Designing a minibinder against a viral glutaredoxin domain-containing protein

The binder covers a patch of a viral glutaredoxin domain-containing protein where a loop carrying tyrosine and cysteine runs into a helix that begins with proline and tryptophan. Charged and polar residues ring this largely nonpolar surface.

Target sequence: MNQKIITDFVNAHPVVLFSASYCPWCKRAKDLLNARGIEYVVVELDHPSNNPIKPVLAEMTGRKTIPNIYIDGTNIGGFDDLERHFK

Starting binder, 76 residues with three helices: MSEEERREIEKRIRRLKAIAKGKNGASEREVVEAFLELYEILKNLENPTEEEREAYELLRDMKEDVEKLKRELEAQ

This is the structural model for those sequences.
């Protein structure tokens, strides 16, 4: 796992949500996007095949917190940032 | 810990994961409570597998934000 793989992925999809399936703030983020009819791709970091992503994402973004959100290839932050983005 | 105790803890982990994912119409308060209980179980787990250790670390990194949400829900 390296930063180029993540960078290519977030540039290929308009909205990418790095999430954990049991995270309530991640559920709130999904509910917000769904309510606005916004399509997004979810990467669930609690899935074993995605475990290598977490440390690389933390290094790239300076963020360990979940959700960790990209819009149009740019990291916008977490739930509070998403909420502000769509105000 | 005995094999029976381990099996019971693993069953509880599976149930808590389902609740925390919002299955069966769990309320947001129930999701938050399940998350925090799951965190405590994994934190104290004897001889964790690599998957269990990685799960603990992920929950640990979300714990402060989830506690904030718990306080928000209690203020309603």
């Amino acid at each position: 796992m390296n930063q180029k793989i993540i960078t290519d992925f977030v540039n290929a999809h308009p909205v990418v949500l790095f999430s954990a399936s049991y995270c309530p703030w991640c559920k709130r983020a999904k509910d917000l996007l769904n309510a606005r009819g916004i399509e997004y791709v979810v990467v669930e970091l609690d899935h074993p095949s995605n475990n290598p992503i977490k440390p690389v994402l933390a290094e790239m973004t300076g963020r360990k917190t979940i959700p960790n959100i990209y819009i149009d290839g740019t990291n916008i932050g977490g739930f509070d940032d998403l909420e502000r983005h769509f105000k | 810990m005995s094999e029976e105790e381990r099996r019971e803890i693993e069953k509880r982990i599976r149930r808590l994961k389902a609740i925390a994912k919002g299955k069966n119409g769990a309320s947001e308060r129930e999701v938050v409570e399940a998350f925090l209980e799951l965190y405590e179980i994994l934190k104290n787990l004897e001889n964790p597998t690599e998957e269990e250790r990685e799960a603990y670390e992920l929950l640990r990194d979300m714990k402060e934000d989830v506690e904030k949400l718990k306080r928000e829900l209690e203020a309603q």

Binder helices 1 and 2 meet target Y22 and P24, while helix 3 stretches across the patch from target N51 to W25. All structures and effects on binding described here are computed estimates that no experiment has tested. Every substitution is in the binder and is made on the best design so far.

1. Binder E54, in helix 3, rests against target N51 and hydrogen-bonds to it. What does E54V do? Predicted binding is about the same, so the starting design stays. Valine still touches N51 without the hydrogen bond, which suggests that this bond contributes little.

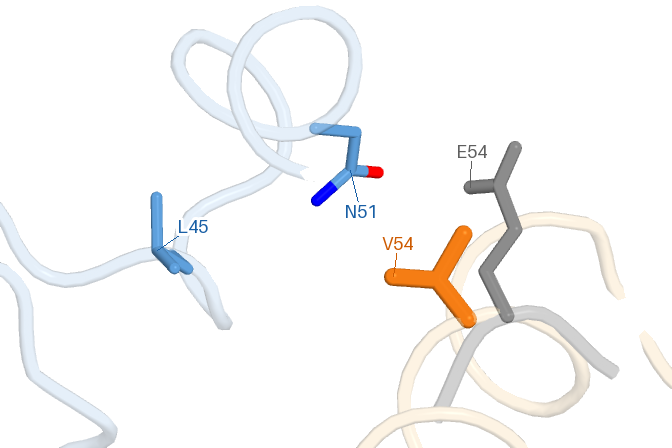
E54V beside target L45 and N51, with the old side chain in gray, the new one in orange and target residues in blue. Here and below, any dashes link polar atoms that lie close in one sampled model; some don't hold up in repeat predictions, and the text doesn't count them.

2. Binder L59, in helix 3, lies against target Y22. How does L59M fare? It brings a predicted gain and is carried forward. Methionine also contacts Y22, while binder L58 loses touch with target A20. The flexible, unbranched side chain may fit the aromatic ring more comfortably.

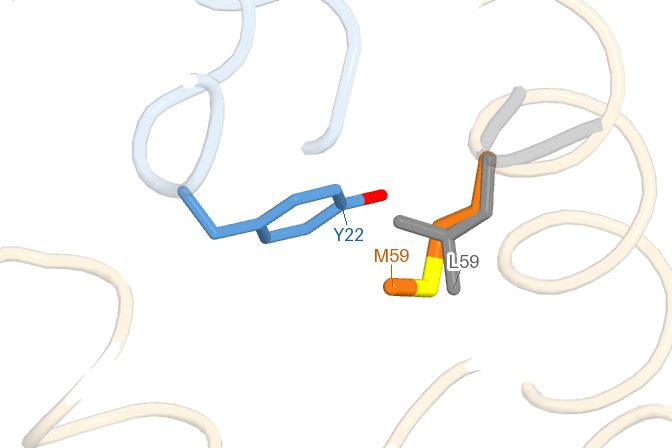
L59M beside target Y22.

3. What follows from R15D, which reverses a charge in binder helix 1 where arginine has no steady target contact? The prediction is essentially unchanged, and the substitution is not kept. Aspartate makes no lasting contact either, so charge here probably matters little.

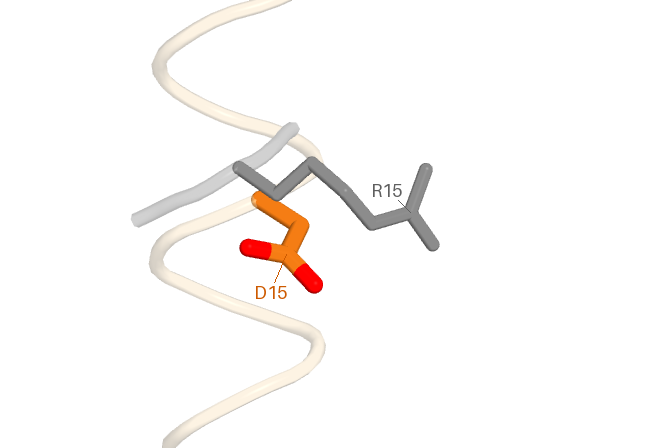
R15D, with no target residue near enough to draw.

4. In binder helix 3, M59 touches target Y22 and D61 forms a salt bridge with target K54. What happens with M59P and D61Y together? The design is far inferior by the score and is dropped. It has no reliable placement on the target. Proline may disrupt the helix and tyrosine cannot form the salt bridge, but their effects cannot be separated.

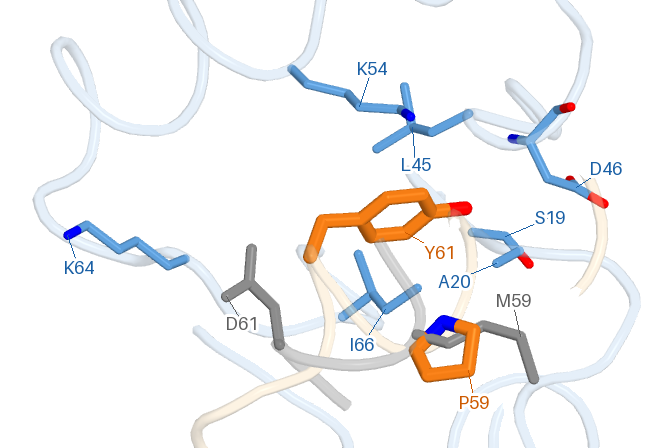
M59P and D61Y near target residues including D46, K54 and K64.

5. Binder M62 nestles among target A20, Y22, C23 and I66, and L69, farther along helix 3, covers target P24 and W25. How do M62L and L69F change things? The predicted effect is strongly negative, and neither is kept. Leucine misses target A20, phenylalanine adds target R28, and binder V31 and V32 leave target P24. The altered shapes may shift how the binder sits, though either substitution could be responsible.

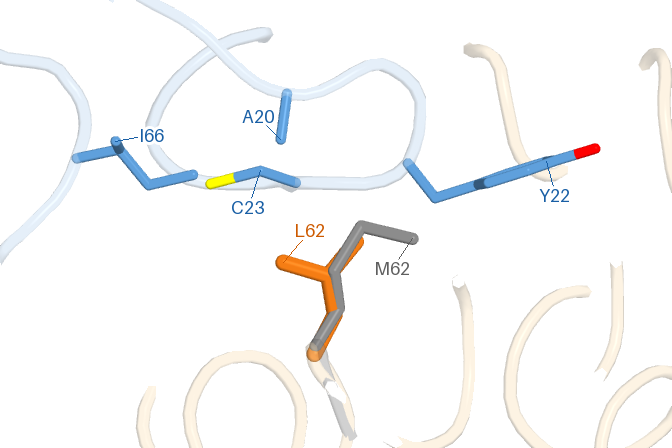
M62L among target A20, Y22, C23 and I66, with the old binder laid onto the new pose.

6. Binder F35, in helix 2, contacts target Y22, as does M62 from its place beside target C23 and I66. What comes of F35L with M62W? This design is expected to be a much weaker binder and is discarded. Its bound position is uncertain. Tryptophan may be too bulky, leucine may poorly replace an aromatic ring, or both.

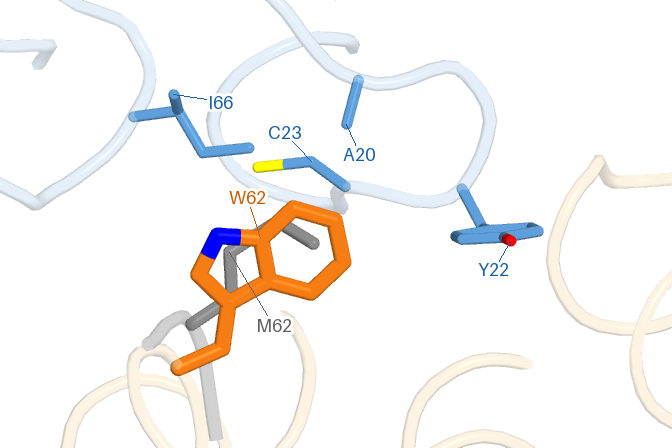
M62W among target A20, Y22, C23 and I66.

7. Binder A20, in helix 1, touches target Y22, and D65, in helix 3, has a backbone hydrogen bond with target W25. What is the effect of A20K with D65I? A large predicted loss rules the pair out. No dependable complex emerges. Lysine might crowd the tyrosine, and isoleucine's side chain cannot accept a hydrogen bond, but neither is tested alone.

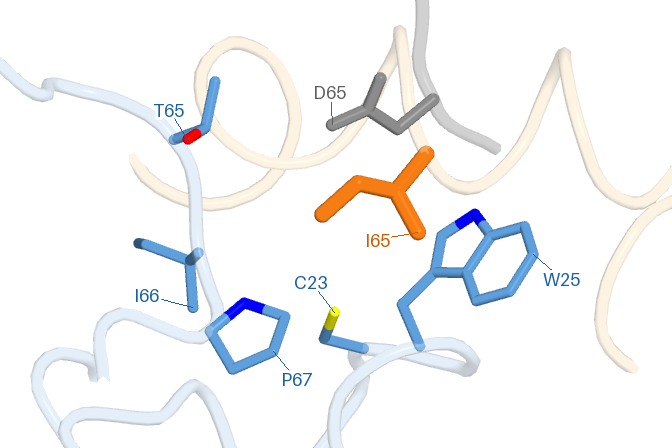
D65I near target C23, W25 and T65, with the variant laid onto the earlier design's pose.

8. What does M62P do in binder helix 3, where methionine contacts target A20, Y22, C23 and I66? It gives a far poorer predicted binder, so methionine stays. The variant cannot be placed with confidence. Proline probably both distorts the helix and removes methionine's long nonpolar reach.

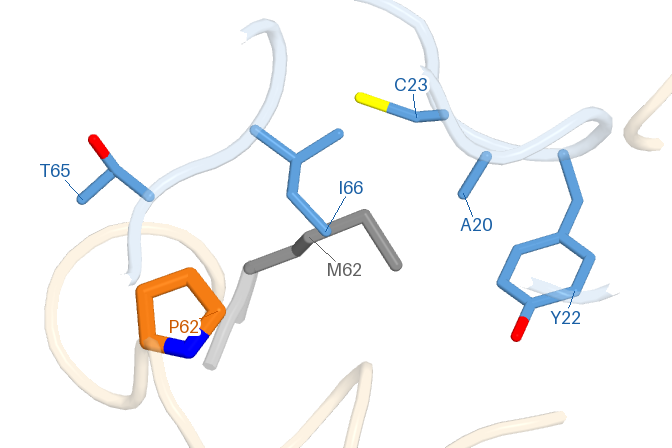
M62P near target Y22, C23 and I66, with the variant laid onto the earlier design's pose.

9. Binder F35 leans on target Y22, whereas E51, in helix 3, has no steady target partner. How does F35L fare with E51F? By the score, the design is greatly inferior, and it is set aside. Its docking is unresolved. F35L also appears in design 6, which casts suspicion on losing the ring without isolating that cause.

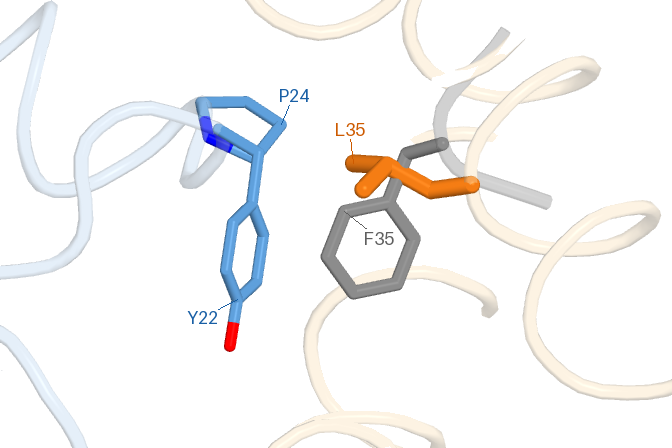
F35L beside target Y22 and P24.

10. Binder L58, in helix 3, sits among target L45, D46, K54 and I66. What does L58W bring? The predicted loss is large, and leucine is retained. Tryptophan keeps those neighbors and adds target A20, but binder M62 loses that alanine and binder F35 moves from target Y22 to P24. The bulky ring seems to disturb the surrounding fit.

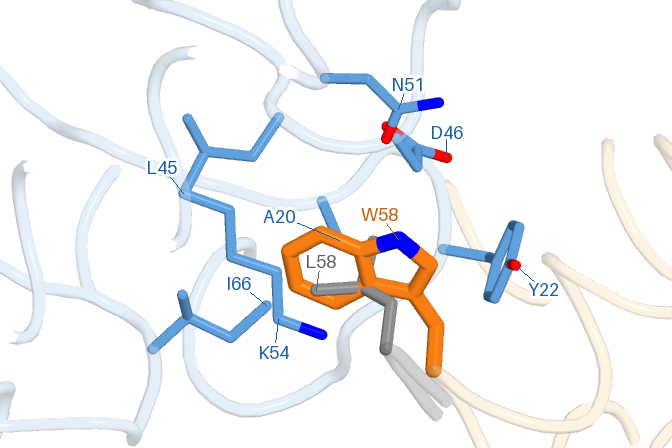
L58W among target residues including A20, L45, D46, K54 and I66.

11. Binder V32, in helix 2, meets target P24. How does the design respond to V32L? It is expected to be a far weaker binder, so valine remains. No trustworthy bound arrangement is found. Room beside the proline may be too limited for even one more carbon.

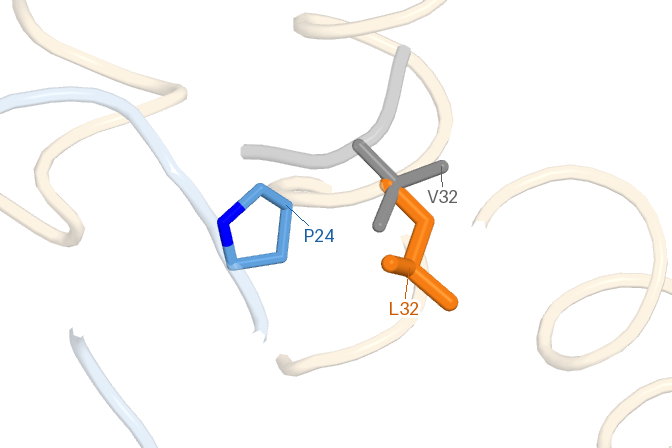
V32L beside target P24.

12. Binder I41, in helix 2, has no steady target contact, and E54 touches and hydrogen-bonds to target N51. What results from I41V with E54V? The predicted effect is positive, and both join L59M in the best design so far. V41 stays off the target, while V54 touches target D46, P48 and N51. Target Y22 gains binder K17 but loses M59 and M62. Since E54V alone changes little in design 1, the gain may come from I41V or from the combination.

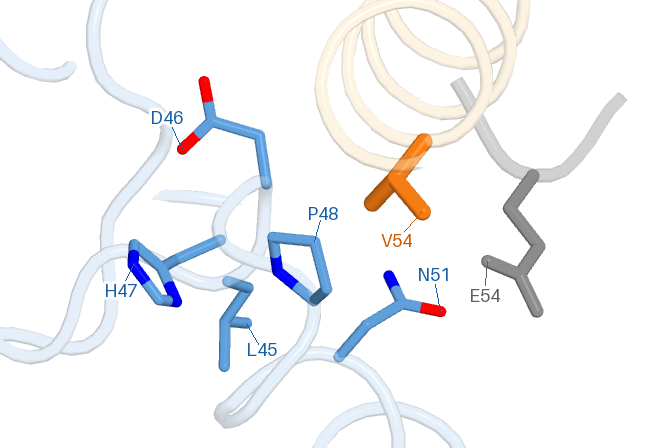
E54V near target residues including D46, P48 and N51.

13. Binder E50, in helix 3, now rests on target P48. What does E50M do? The result is a much poorer predicted binder and is not kept. With no reliable placement, contacts cannot explain the loss. Glutamate may help stabilize the start of the helix, where negative charge is generally favorable.

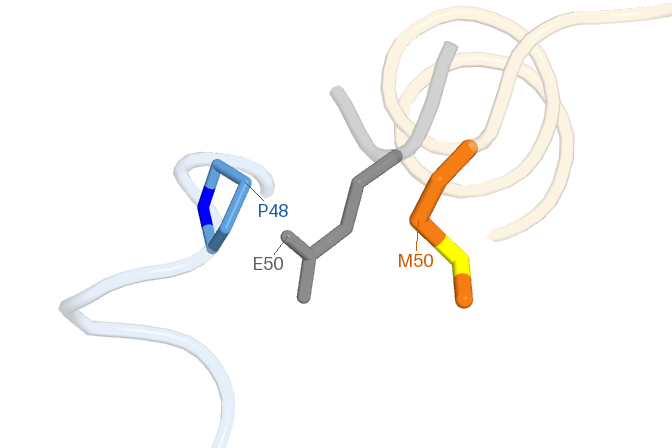
E50M beside target P48, with the variant laid onto the earlier design's pose.

14. Binder K17, in helix 1, lies along target Y22, and V66, in helix 3, touches target P24. How do K17W and V66K fare together? Their predicted effect is sharply negative, and both are dropped. Tryptophan still meets Y22, but lysine at 66 finds no steady contact, and binder L38 also loses Y22. A charge probably suits the nonpolar proline surface poorly, although the tryptophan may share the blame.

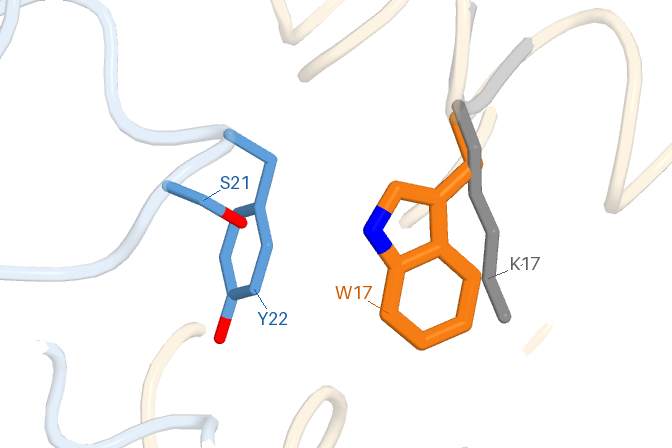
K17W beside target S21 and Y22, with the old binder laid onto the new pose.

15. Binder L45 sits in a loop without steady target contact. What follows from L45V? The design is superior by the score and becomes the best design so far. Valine also stays off the target. Elsewhere, binder L16 reaches target Y22, and K17 gains target S21 and a salt bridge with target D46, while some contacts lapse, including binder K21 with Y22. The loop change may act indirectly by adjusting how the helices sit.

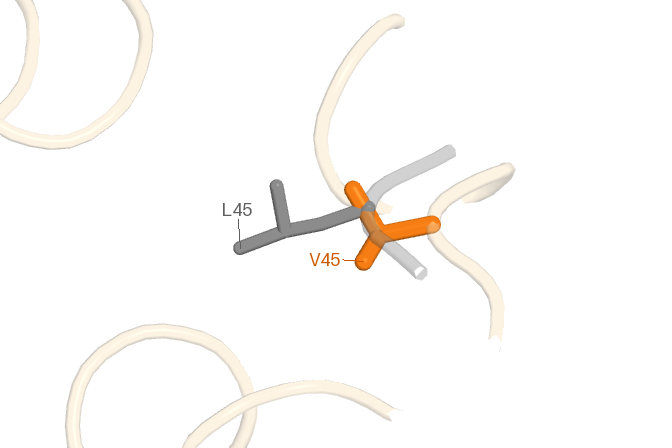
L45V, with the old binder laid onto the new pose and no target residue near enough to draw.

16. Binder K21, in helix 1, touches target S21 and forms a salt bridge with target E44, while L58 contacts target Y22, L45, D46, K54 and I66. What do K21R and L58F produce? They cause a large predicted loss and are not kept. Arginine holds no steady contact, phenylalanine adds target A20, and binder D61 parts from target K64. The missing salt bridge could matter, as could extra bulk at 58, in line with design 10.

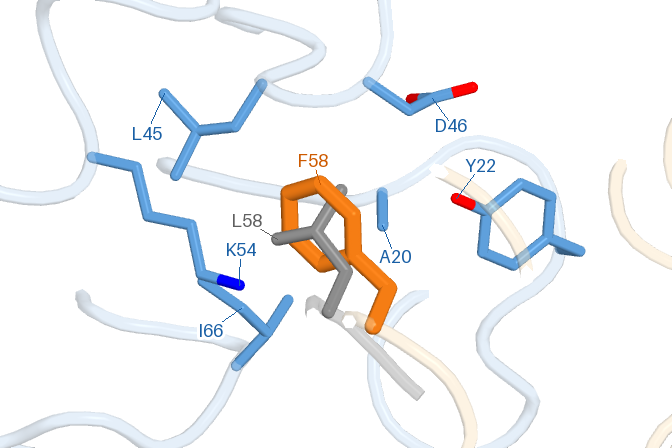
L58F among target A20, Y22, L45, D46, K54 and I66.

The overall best is design 15, which carries I41V, L45V, E54V and L59M. It is a far better predicted binder than the starting design, and its modeled interface is confident.

Final sequence: MSEEERREIEKRIRRLKAIAKGKNGASEREVVEAFLELYEVLKNVENPTEEERVAYELMRDMKEDVEKLKRELEAQ

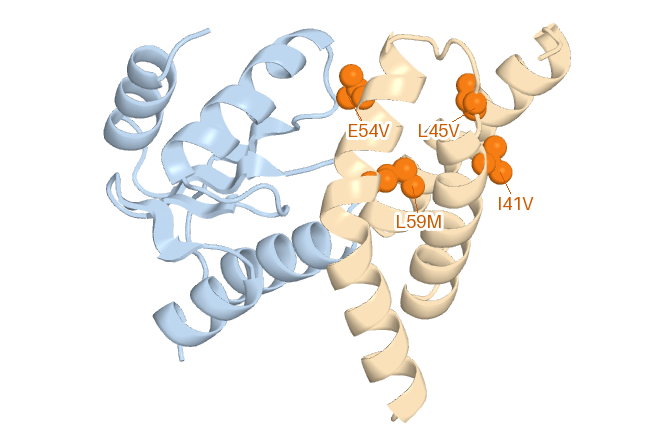
The final complex, with the target in pale blue, the binder in pale orange and side chains that differ from the start as orange spheres.

For this target, the predictions favor a helical face of medium-sized nonpolar side chains. Binder L58 and M62 fit against target Y22 and I66, M59 adds to the cover on Y22, and V31, V66 and L69 meet target P24, with L69 also reaching W25. Around this core they favor complementary charges, pairing binder K17, K21, E28, D61 and K68 with target D46, E44, R28, K54 and D80, respectively, while binder D65 hydrogen-bonds to W25. Many of these roles are inferred from contacts or paired substitutions only. Away from the interface, valine is favored at binder position 45, and at 41 together with V54 at the rim.

In the binder, the predictions argue against proline in helix 3, aromatic bulk at 58, leucine at 32 and methionine at 50. Less directly, they favor keeping A20 small, F35 aromatic, V66 nonpolar and methionine at 62. A larger side chain that touches more of the target can still give a poorer predicted binder.